The target was a DUF3301 domain-containing protein from an Oceanospirillaceae bacterium: MDLGWLLIPLLAGMWFWWDTSAAKELARQFAKQQCELQQLQLLDDTVALKKTRLQRSSAGHMTLERTFHFEFSGDGDQRVQGYLLLLGRKMQKVHLDIHRIH

The starting binder was a nanobody of 124 residues: QVQLVESGGGMVQPGGSLRLSCAASGFTYSYYRDAWVRRAPGKGPEWVSTINSDGSRIYYADSVKGRFTISRDNAKNTLYLQMNSLKPEDTALYYCARMEFPSDPDGLSITSYWGQGTQVTVSS

Here is the predicted structure of the unmutated complex.
């Protein structure tokens, strides 16, 4: 019986899908909070995973780095883009492109 | 290169006090604001307090005003949050963040960097 051989990739795939879904919700929550702190509004349903990399931590531990892109609105009518980086479930960086009022 | 490391979390009884620290390293921009943000179990992140780089502008969320004090020590490049009269509702993972405001030819942007968080638990 080689059922264990078949279960390993299935369980790994299910874990990956679950982990990615959890990471996306975390990304949405932080993006929303960061936008609100700057008096901006996250456009719901614009949070999308754009890049996944396998990264080595400083201790040699391999972890998934995910880049999520999102859109928000600020001054005027233009939709503006931002991104954030998660290393596993840990927020690393959030970036918002904001134009000055002229 | 840039790094924020929180410490000082722990378990306390209601009415107790804790002091959180956040050591910053590798940052070179002079235009920034530091913030404390917390995330309670099952909830989204909640802004707690901000302080600008020279300490002249300090803001608190209404839920912590009068109980928490943000400060910084520029000689040690360290951000602090003194938490007094702690309540069970203050139980959360506390992050420090530094928001930088770099300029570029297309305009202004905001980049925030985050620490790993320190757990604060208030229970009997």
């Amino acid at each position: 019986m080689d059922l264990g051989w078949l279960l390993i990739p299935l369980l790994a795939g299910m874990w990956f899908w679950w982990d990615t879904s959890a990471a996306k919700e975390l990304a949405r929550q932080f993006a929303k909070q960061q936008c609100e702190l700057q008096q901006l509004q996250l456009l719901d349903d614009t949070v999308a995973l754009k890049k996944t990399r396998l990264q080595r931590s400083s201790a040699g531990h391999m972890t998934l780095e995910r880049t999520f892109h999102f859109e928000f609105s600020g001054d005027g009518d233009q939709r503006v883009q931002g991104y954030l980086l998660l290393l596993g479930r840990k927020m690393q960086k959030v970036h918002l492109d904001i134009h000055r009022i002229h | 290169q840039v790094q924020l490391v929180e410490s000082g979390g722990g378990m306390v009884q209601p009415g107790g006090s804790l002091r959180l620290s956040c050591a910053a390293s590798g940052f070179t921009y002079s235009y920034y604001r530091d913030a404390w943000v917390r995330r309670a179990p099952g909830k989204g992140p909640e802004w707690v307090s901000t302080i600008n780089s020279d300490g002249s502008r300090i803001y608190y969320a209404d839920s912590v005003k009068g109980r928490f004090t943000i400060s910084r020590d520029n000689a040690k490049n360290t951000l602090y949050l003194q938490m007094n009269s702690l309540k069970p509702e203050d139980t959360a993972l506390y992050y420090c963040a530094r928001m930088e405001f770099p300029s570029d030819p297309d305009g202004l942007s905001i980049t925030s960097y985050w620490g790993q968080g320190t757990q604060v638990t208030v229970s009997s």

The site combined a helical face of the target, including Phe30, Gln34, Leu37 and Gln38, with a strand from Lys90 to Leu96 and the loop beyond it. Binder framework residues Pro45, Trp47 and Tyr95 lay against the helix. The end of the binder's CDR3 loop and the adjoining framework ran along the strand and loop, with Leu108, Ile110, Ser112 and Trp114 forming backbone hydrogen bonds to target Ile98, Leu96, Val94 and Gln92, respectively.

All structures and outcomes here were computed, and none was measured. Residues are numbered sequentially along each chain, without an antibody numbering scheme. Each variant was made from and compared with the current lead, initially the starting design.

## Variant 1: positions 99, 111 and 113

Met99 to Asn, Thr111 to Leu and Tyr113 to Trp were together expected to reduce affinity greatly. In the lead, Met99 had rested on target Leu37, Thr111 and Tyr113 had both touched target Lys93, and Thr111 had hydrogen-bonded to target His95. The variant could not be placed reliably. Losing a hydrophobic contact or the threonine hydroxyl may have mattered, but no substitution was isolated.

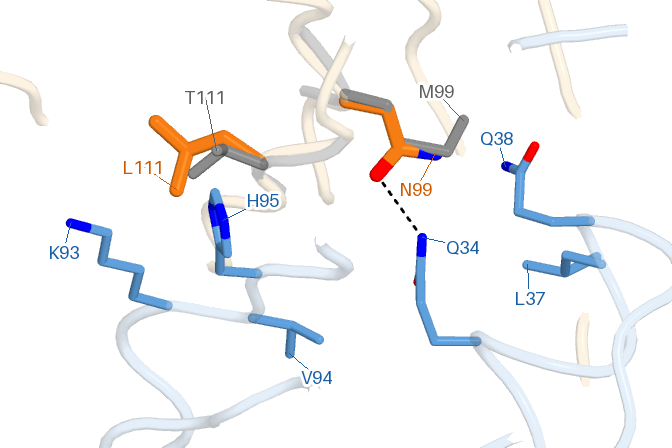
Thr111 to Leu and Met99 to Asn, with old side chains in gray, new ones in orange, and target residues including Leu37, Lys93 and His95 in blue. These views use one predicted model apiece and draw its polar contacts as dashes; the text follows the consensus of the predictions, so the two can differ.

## Variant 2: positions 33, 106 and 111

The predicted effect of Arg33 to Glu, Asp106 to Thr and Thr111 to Pro was strongly negative. Arg33, in CDR1, and Asp106 had only grazed the target, whereas Thr111 sat within the paired strand. Proline lacks an amide hydrogen and restricts the backbone, making it a plausible cause, although there was no dependable structure to check.

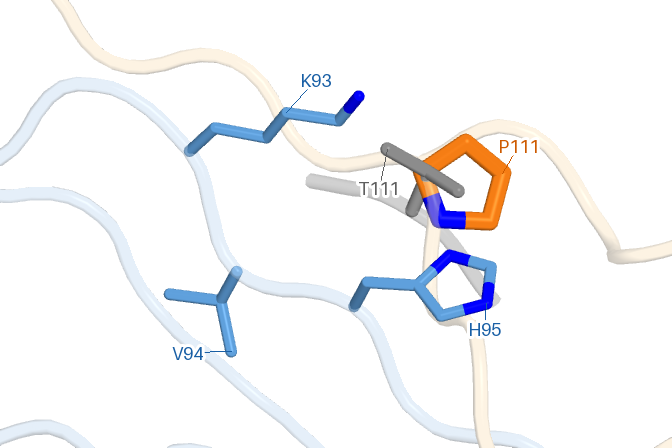
Thr111 to Pro, with the variant laid onto the lead's pose beside target Lys93, Val94 and His95.

## Variant 3: position 112

Ser112 to Leu was computed to be highly unfavorable. Serine had paired through its backbone with target Val94, and with leucine no clear binding mode emerged. Leucine has the same backbone groups, so the likely difficulty was fitting its larger side chain between the target's strand and helix.

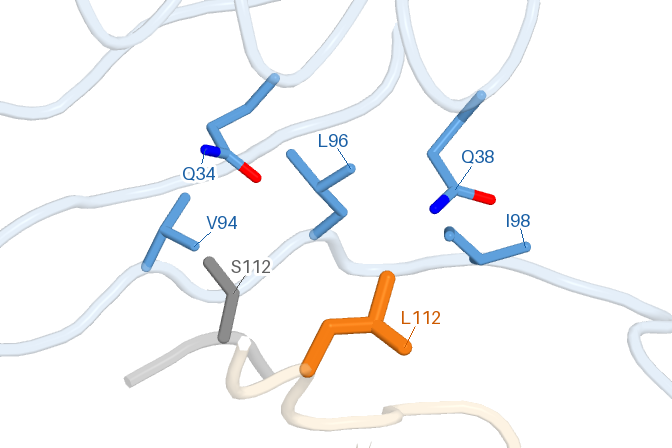
Ser112 to Leu among target Gln34, Gln38, Val94 and Leu96.

## Variant 4: positions 103, 111 and 113

Ser103 to Tyr, Thr111 to Ala and Tyr113 to Phe left predicted affinity about the same and were not kept. Tyr103 and Phe113 made no lasting contact, and Ala111 lost the hydrogen bond to target His95. The binder shifted, giving up contacts that included Met99 on target Leu37. New ones may have compensated: binder Asp104 bonded to His95, while Pro45 and Leu108 reached target Leu26 and Gln38, respectively.

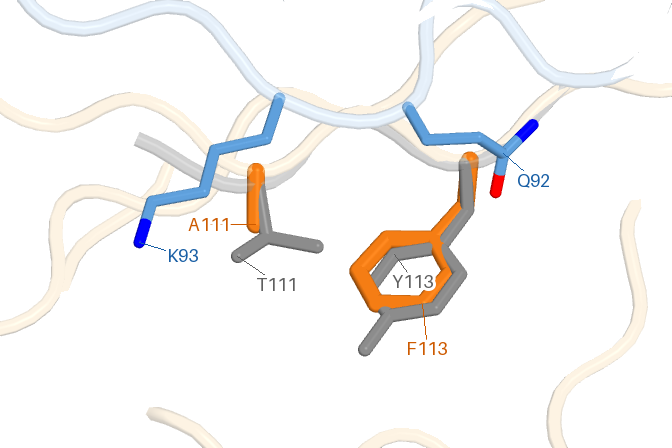
Thr111 to Ala and Tyr113 to Phe near target Gln92 and Lys93, with the old binder laid onto the new pose.

## Variant 5: position 112

Ser112 to Glu was expected to reduce affinity sharply. The arrangement that had paired serine with target Val94 was no longer predicted with confidence. A charged side chain thus fared like the hydrophobic leucine, suggesting size as the shared problem, perhaps compounded here by burying a carboxylate.

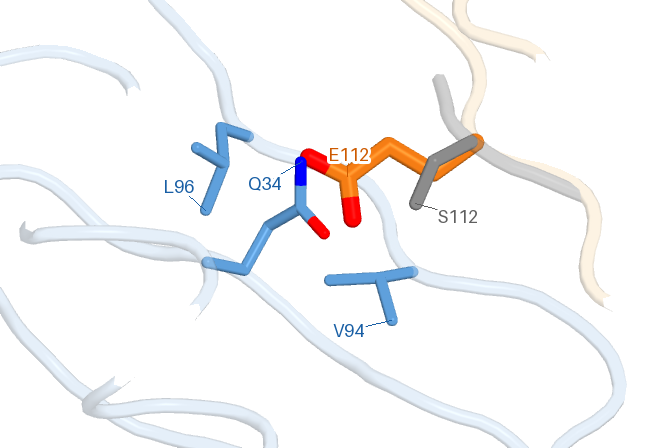
Ser112 to Glu, superimposed on the lead's pose near target Gln34, Val94 and Leu96.

## Variant 6: positions 106, 108 and 111

Combining Asp106 to Leu, Leu108 to Trp and Thr111 to Trp had a large negative predicted effect. Leu108 and Thr111 had hydrogen-bonded to target Ile98 and His95, respectively. Two bulky indole rings may have disrupted this stretch, but the modelled complex was too uncertain to show how.

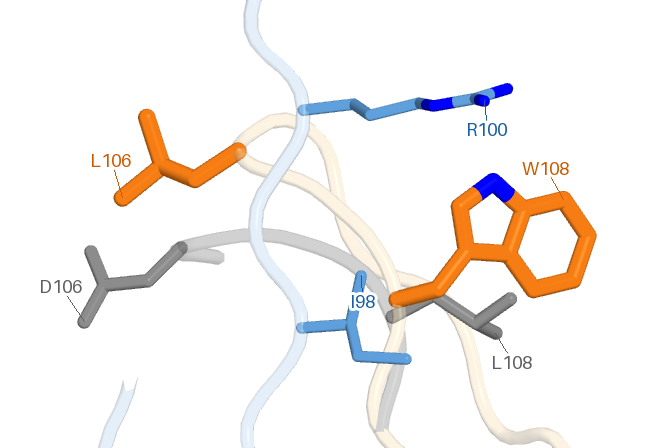
Leu108 to Trp and Asp106 to Leu beside target Ile98 and Arg100.

## Variant 7: positions 106, 108 and 112

Asp106 to Tyr, Leu108 to Lys and Ser112 to Phe were computed to be very unfavorable as a set. The lead had paired Leu108 and Ser112 with the target backbone, whereas this variant had no reliable placement. Phenylalanine fitted the pattern of oversized residues at 112, though the other substitutions could have contributed.

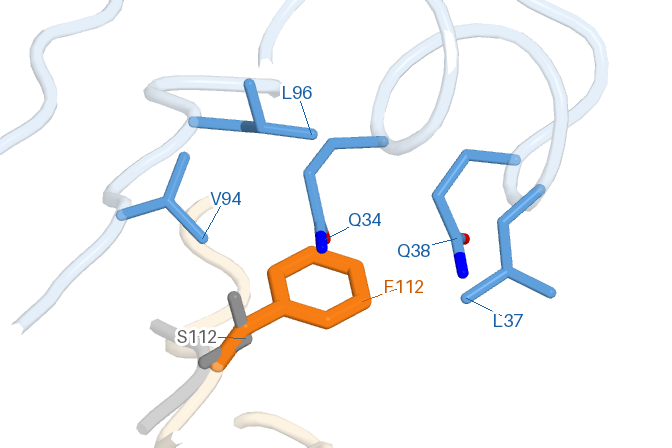
Ser112 to Phe with target Gln34, Leu37, Gln38, Val94 and Leu96.

## Variant 8: positions 102, 103 and 110

Pro102 to Arg, Ser103 to Tyr and Ile110 to Val were together expected to enhance affinity, and this variant became the current lead. Neither 102 nor 103 held a steady contact before or after. The shorter Val110 kept its backbone bond to target Leu96 and its contact with Ile98 but lost Gln38, while binder Leu108 gained packing against Ile98. These small differences did not readily explain the gain.

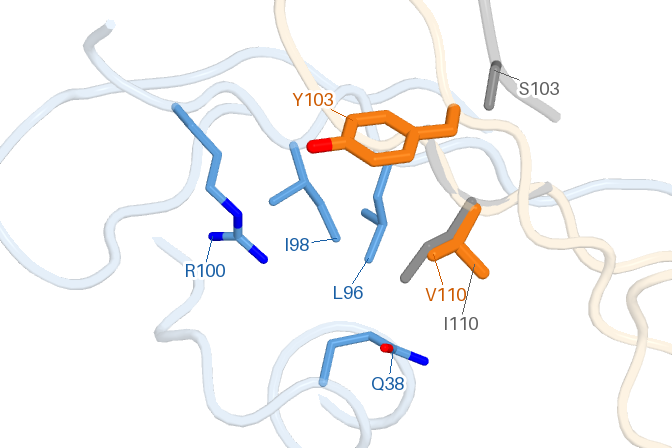
Ile110 to Val and Ser103 to Tyr with target Gln38, Leu96, Ile98 and Arg100.

## Variant 9: position 104

The predicted effect of Asp104 to Tyr was positive, and the substitution was carried forward. Aspartate had made no consistent contact, whereas tyrosine lay against target Ile98. An aromatic ring can cover a hydrophobic side chain much better than a carboxylate can, which probably accounted for the improvement.

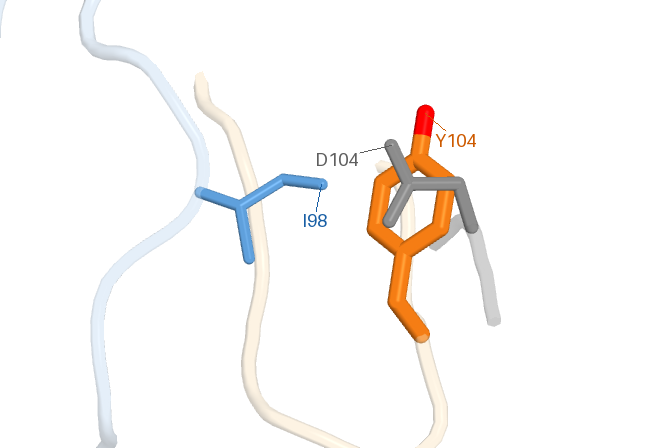
Asp104 to Tyr beside target Ile98.

## Variant 10: positions 104, 108 and 109

Tyr104 to Met, Leu108 to Gln and Ser109 to Tyr were computed to be unfavorable. Met104 lost the contact with target Ile98. In the current lead, Leu108 paired with target His99 and touched Ile101, but glutamine paired with Ile98 instead. At 109, contact moved from target Asp97 and Ile98 to His95 and Asp97. Any of these changes along the target loop could have carried the cost.

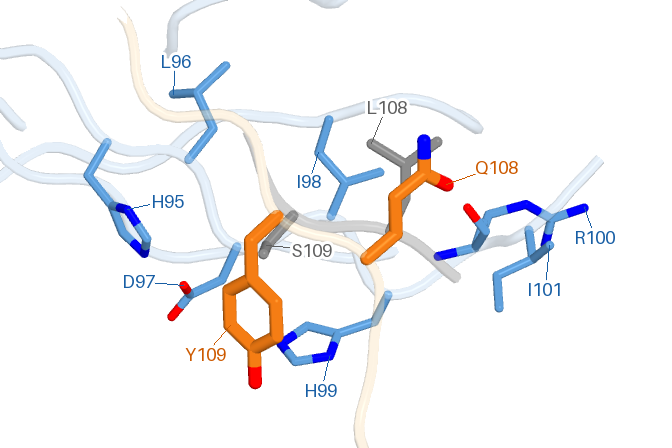
Leu108 to Gln and Ser109 to Tyr along target His95 through Ile101.

## Variant 11: position 113

A large reduction in affinity was expected from Tyr113 to Met. Methionine still touched target Lys93, but binder Tyr95 lost its contact with target Phe30. A flat ring may have supported the lysine's hydrocarbon chain and steadied the nearby framework better than a flexible side chain, although the contacts only partly explained so large a loss.

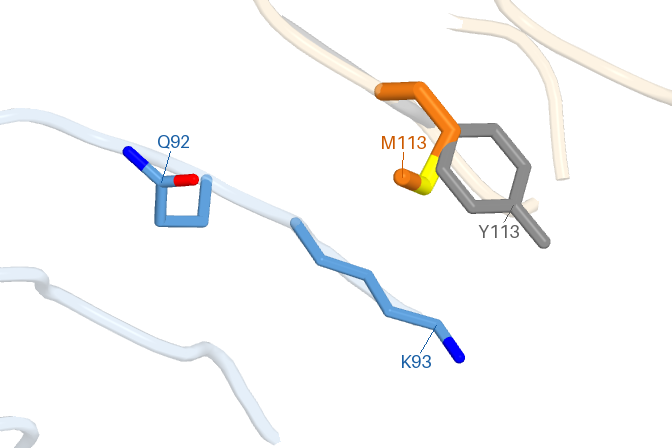
Tyr113 to Met next to target Gln92 and Lys93.

## Variant 12: position 113

Tyr113 to Phe was computed to be neutral, so the lead kept tyrosine. Phenylalanine preserved the packing against target Lys93. Set beside methionine, this suggested that the six-membered ring mattered and its hydroxyl was dispensable.

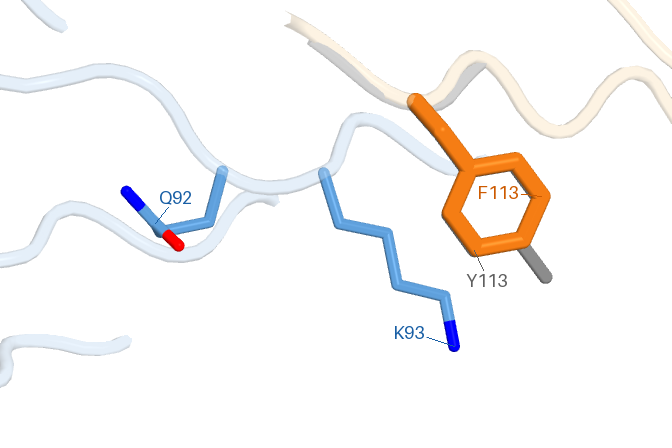
Tyr113 to Phe next to target Gln92 and Lys93.

## Variant 13: positions 106, 107 and 109

Asp106 to Asn, Gly107 to Tyr and Ser109 to Gly had essentially no predicted effect and were not adopted. Asn106 gained a backbone hydrogen bond with target Ile101, and Tyr107 spread over target Ile98, His99 and Arg100. Gly109, however, only brushed Asp97 and Ile98, where serine had packed. Gains and losses may have cancelled, or each may have mattered little.

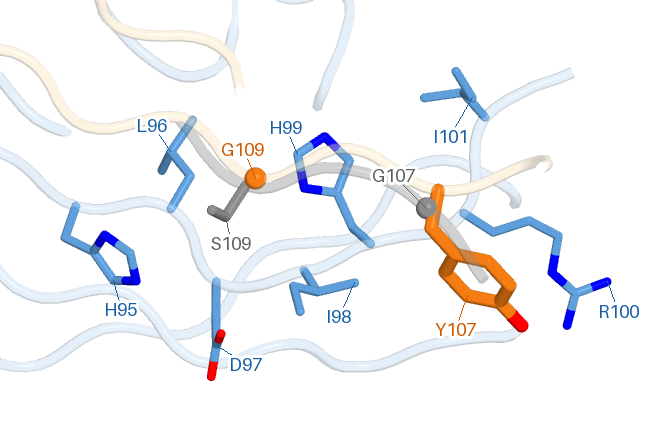
Gly107 to Tyr and Ser109 to Gly along target His95 through Ile101.

## Variant 14: position 108

Leu108 to Tyr was expected to leave affinity about unchanged, and leucine stayed. Tyrosine exchanged leucine's contacts with target His99 and Ile101 for packing and a backbone bond at Ile98. Glutamine had made the same switch in variant 10, so that switch alone seemed unlikely to explain the earlier loss.

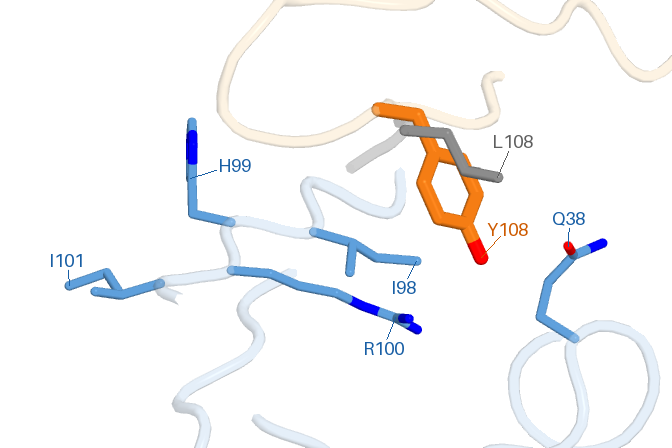
Leu108 to Tyr with target Gln38, Ile98, His99 and Ile101.

## Variant 15: positions 101, 110 and 112

Phe101 to Asn, Val110 to Ile and Ser112 to Thr were computed to be favorable, and all three entered the current lead. Asn101 gave up phenylalanine's contact with target Gln38, while the restored Ile110 reached Gln38 and His99 and stayed on Leu96. Thr112 kept serine's hydrogen bonds to target Gln34 and Val94 and added packing against Gln34. Its extra methyl group apparently fitted where larger groups had not, but the gain could not be assigned to one substitution.

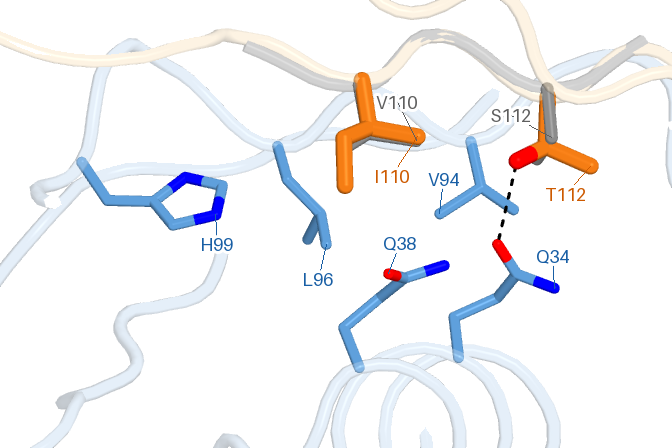
Val110 to Ile and Ser112 to Thr among target Gln34, Gln38, Val94, Leu96 and His99.

## Variant 16: position 106

For Asp106 to Tyr, the predicted effect was negligible, and the lead was retained. Aspartate had skimmed the target loop, while tyrosine settled against Ile98. Binder Tyr104 and Ser109 already touched that residue, so further coverage may have had little to offer.

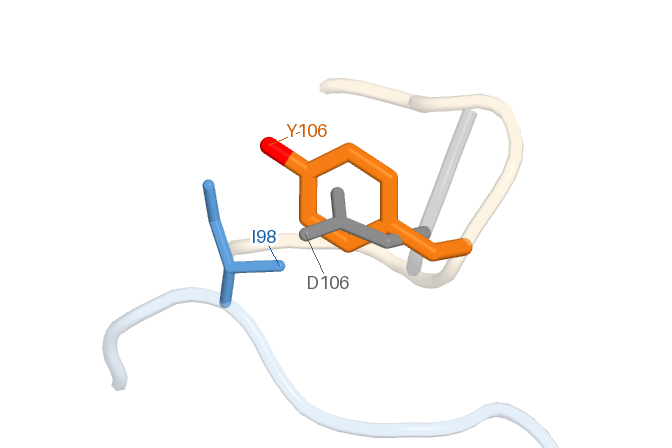
Asp106 to Tyr beside target Ile98.

## Variant 17: position 107

Gly107 to Tyr alone was computed to make no appreciable difference and was not carried forward. The ring lay across target Ile98, His99 and Arg100, which glycine had hardly reached, and binder Asp106 gained a backbone bond to target Ile101. Added contacts on this loop did not necessarily raise predicted affinity.

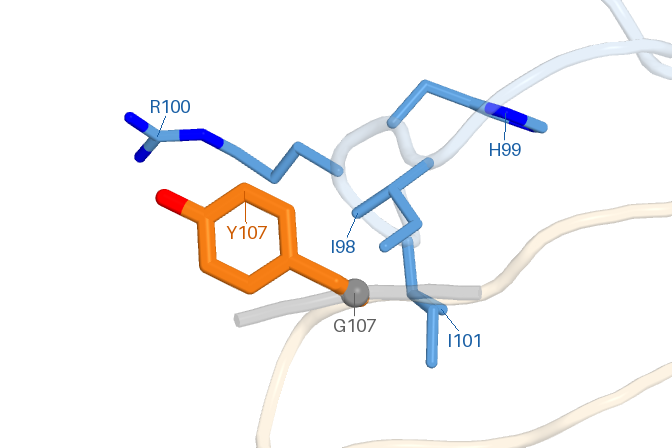
Gly107 to Tyr with target Ile98, His99, Arg100 and Ile101.

## Variant 18: position 109

Ser109 to Leu was expected to reduce affinity, so serine remained. Like tyrosine in variant 10, leucine touched target His95 and Asp97 and left Ile98. Binder Asp106 and Leu108 formed new backbone bonds, but Met99, Tyr103 and Tyr104 lost their packing on target Leu37, Ile101 and Ile98, respectively. The larger side chain seemed to rearrange CDR3 at the expense of hydrophobic contacts.

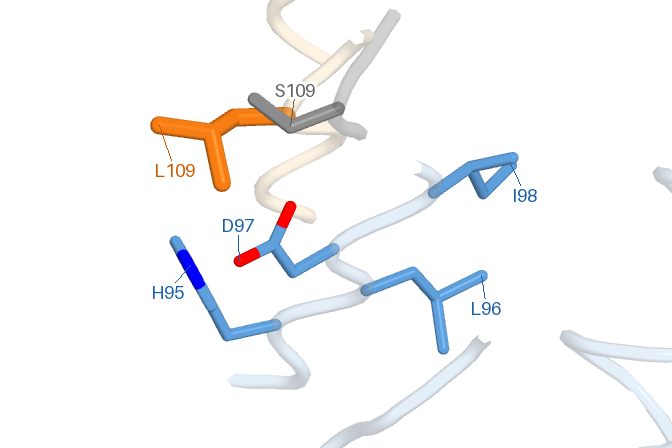
Ser109 to Leu with target His95, Leu96, Asp97 and Ile98.

## The final design and what the target favored

Variant 15 was the best overall and was computed to be far more favorable than the start. It carried Phe101 to Asn, Pro102 to Arg, Ser103 to Tyr, Asp104 to Tyr and Ser112 to Thr.

Its sequence was: QVQLVESGGGMVQPGGSLRLSCAASGFTYSYYRDAWVRRAPGKGPEWVSTINSDGSRIYYADSVKGRFTISRDNAKNTLYLQMNSLKPEDTALYYCARMENRYYPDGLSITTYWGQGTQVTVSS

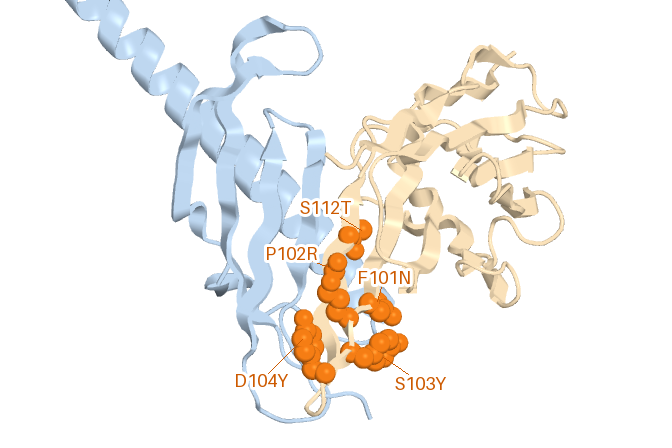
The whole final complex, with the target in pale blue, the binder in pale orange and side chains that differ from the start as orange spheres.

The predictions favored a binder that paired its backbone with the target through positions 108, 110, 112 and 114. Around this pairing, binder Pro45, Tyr95 and Trp114 covered target Phe30, and Trp47 and Met99 covered target Leu37. The clearest preferences were a small hydroxyl-bearing residue at 112, tyrosine or phenylalanine at 113 against target Lys93, and tyrosine at 104 against target Ile98. The leads also kept a small residue at 109, a branched hydrophobic one at 110 and threonine at 111.

The predictions disfavored leucine or glutamate at 112, methionine at 113 and bulk at 109. Proline and large residues at 111 were suspect too, though tried only in combinations. Tyrosine at 106, 107 or 108 was tolerated but brought no predicted gain.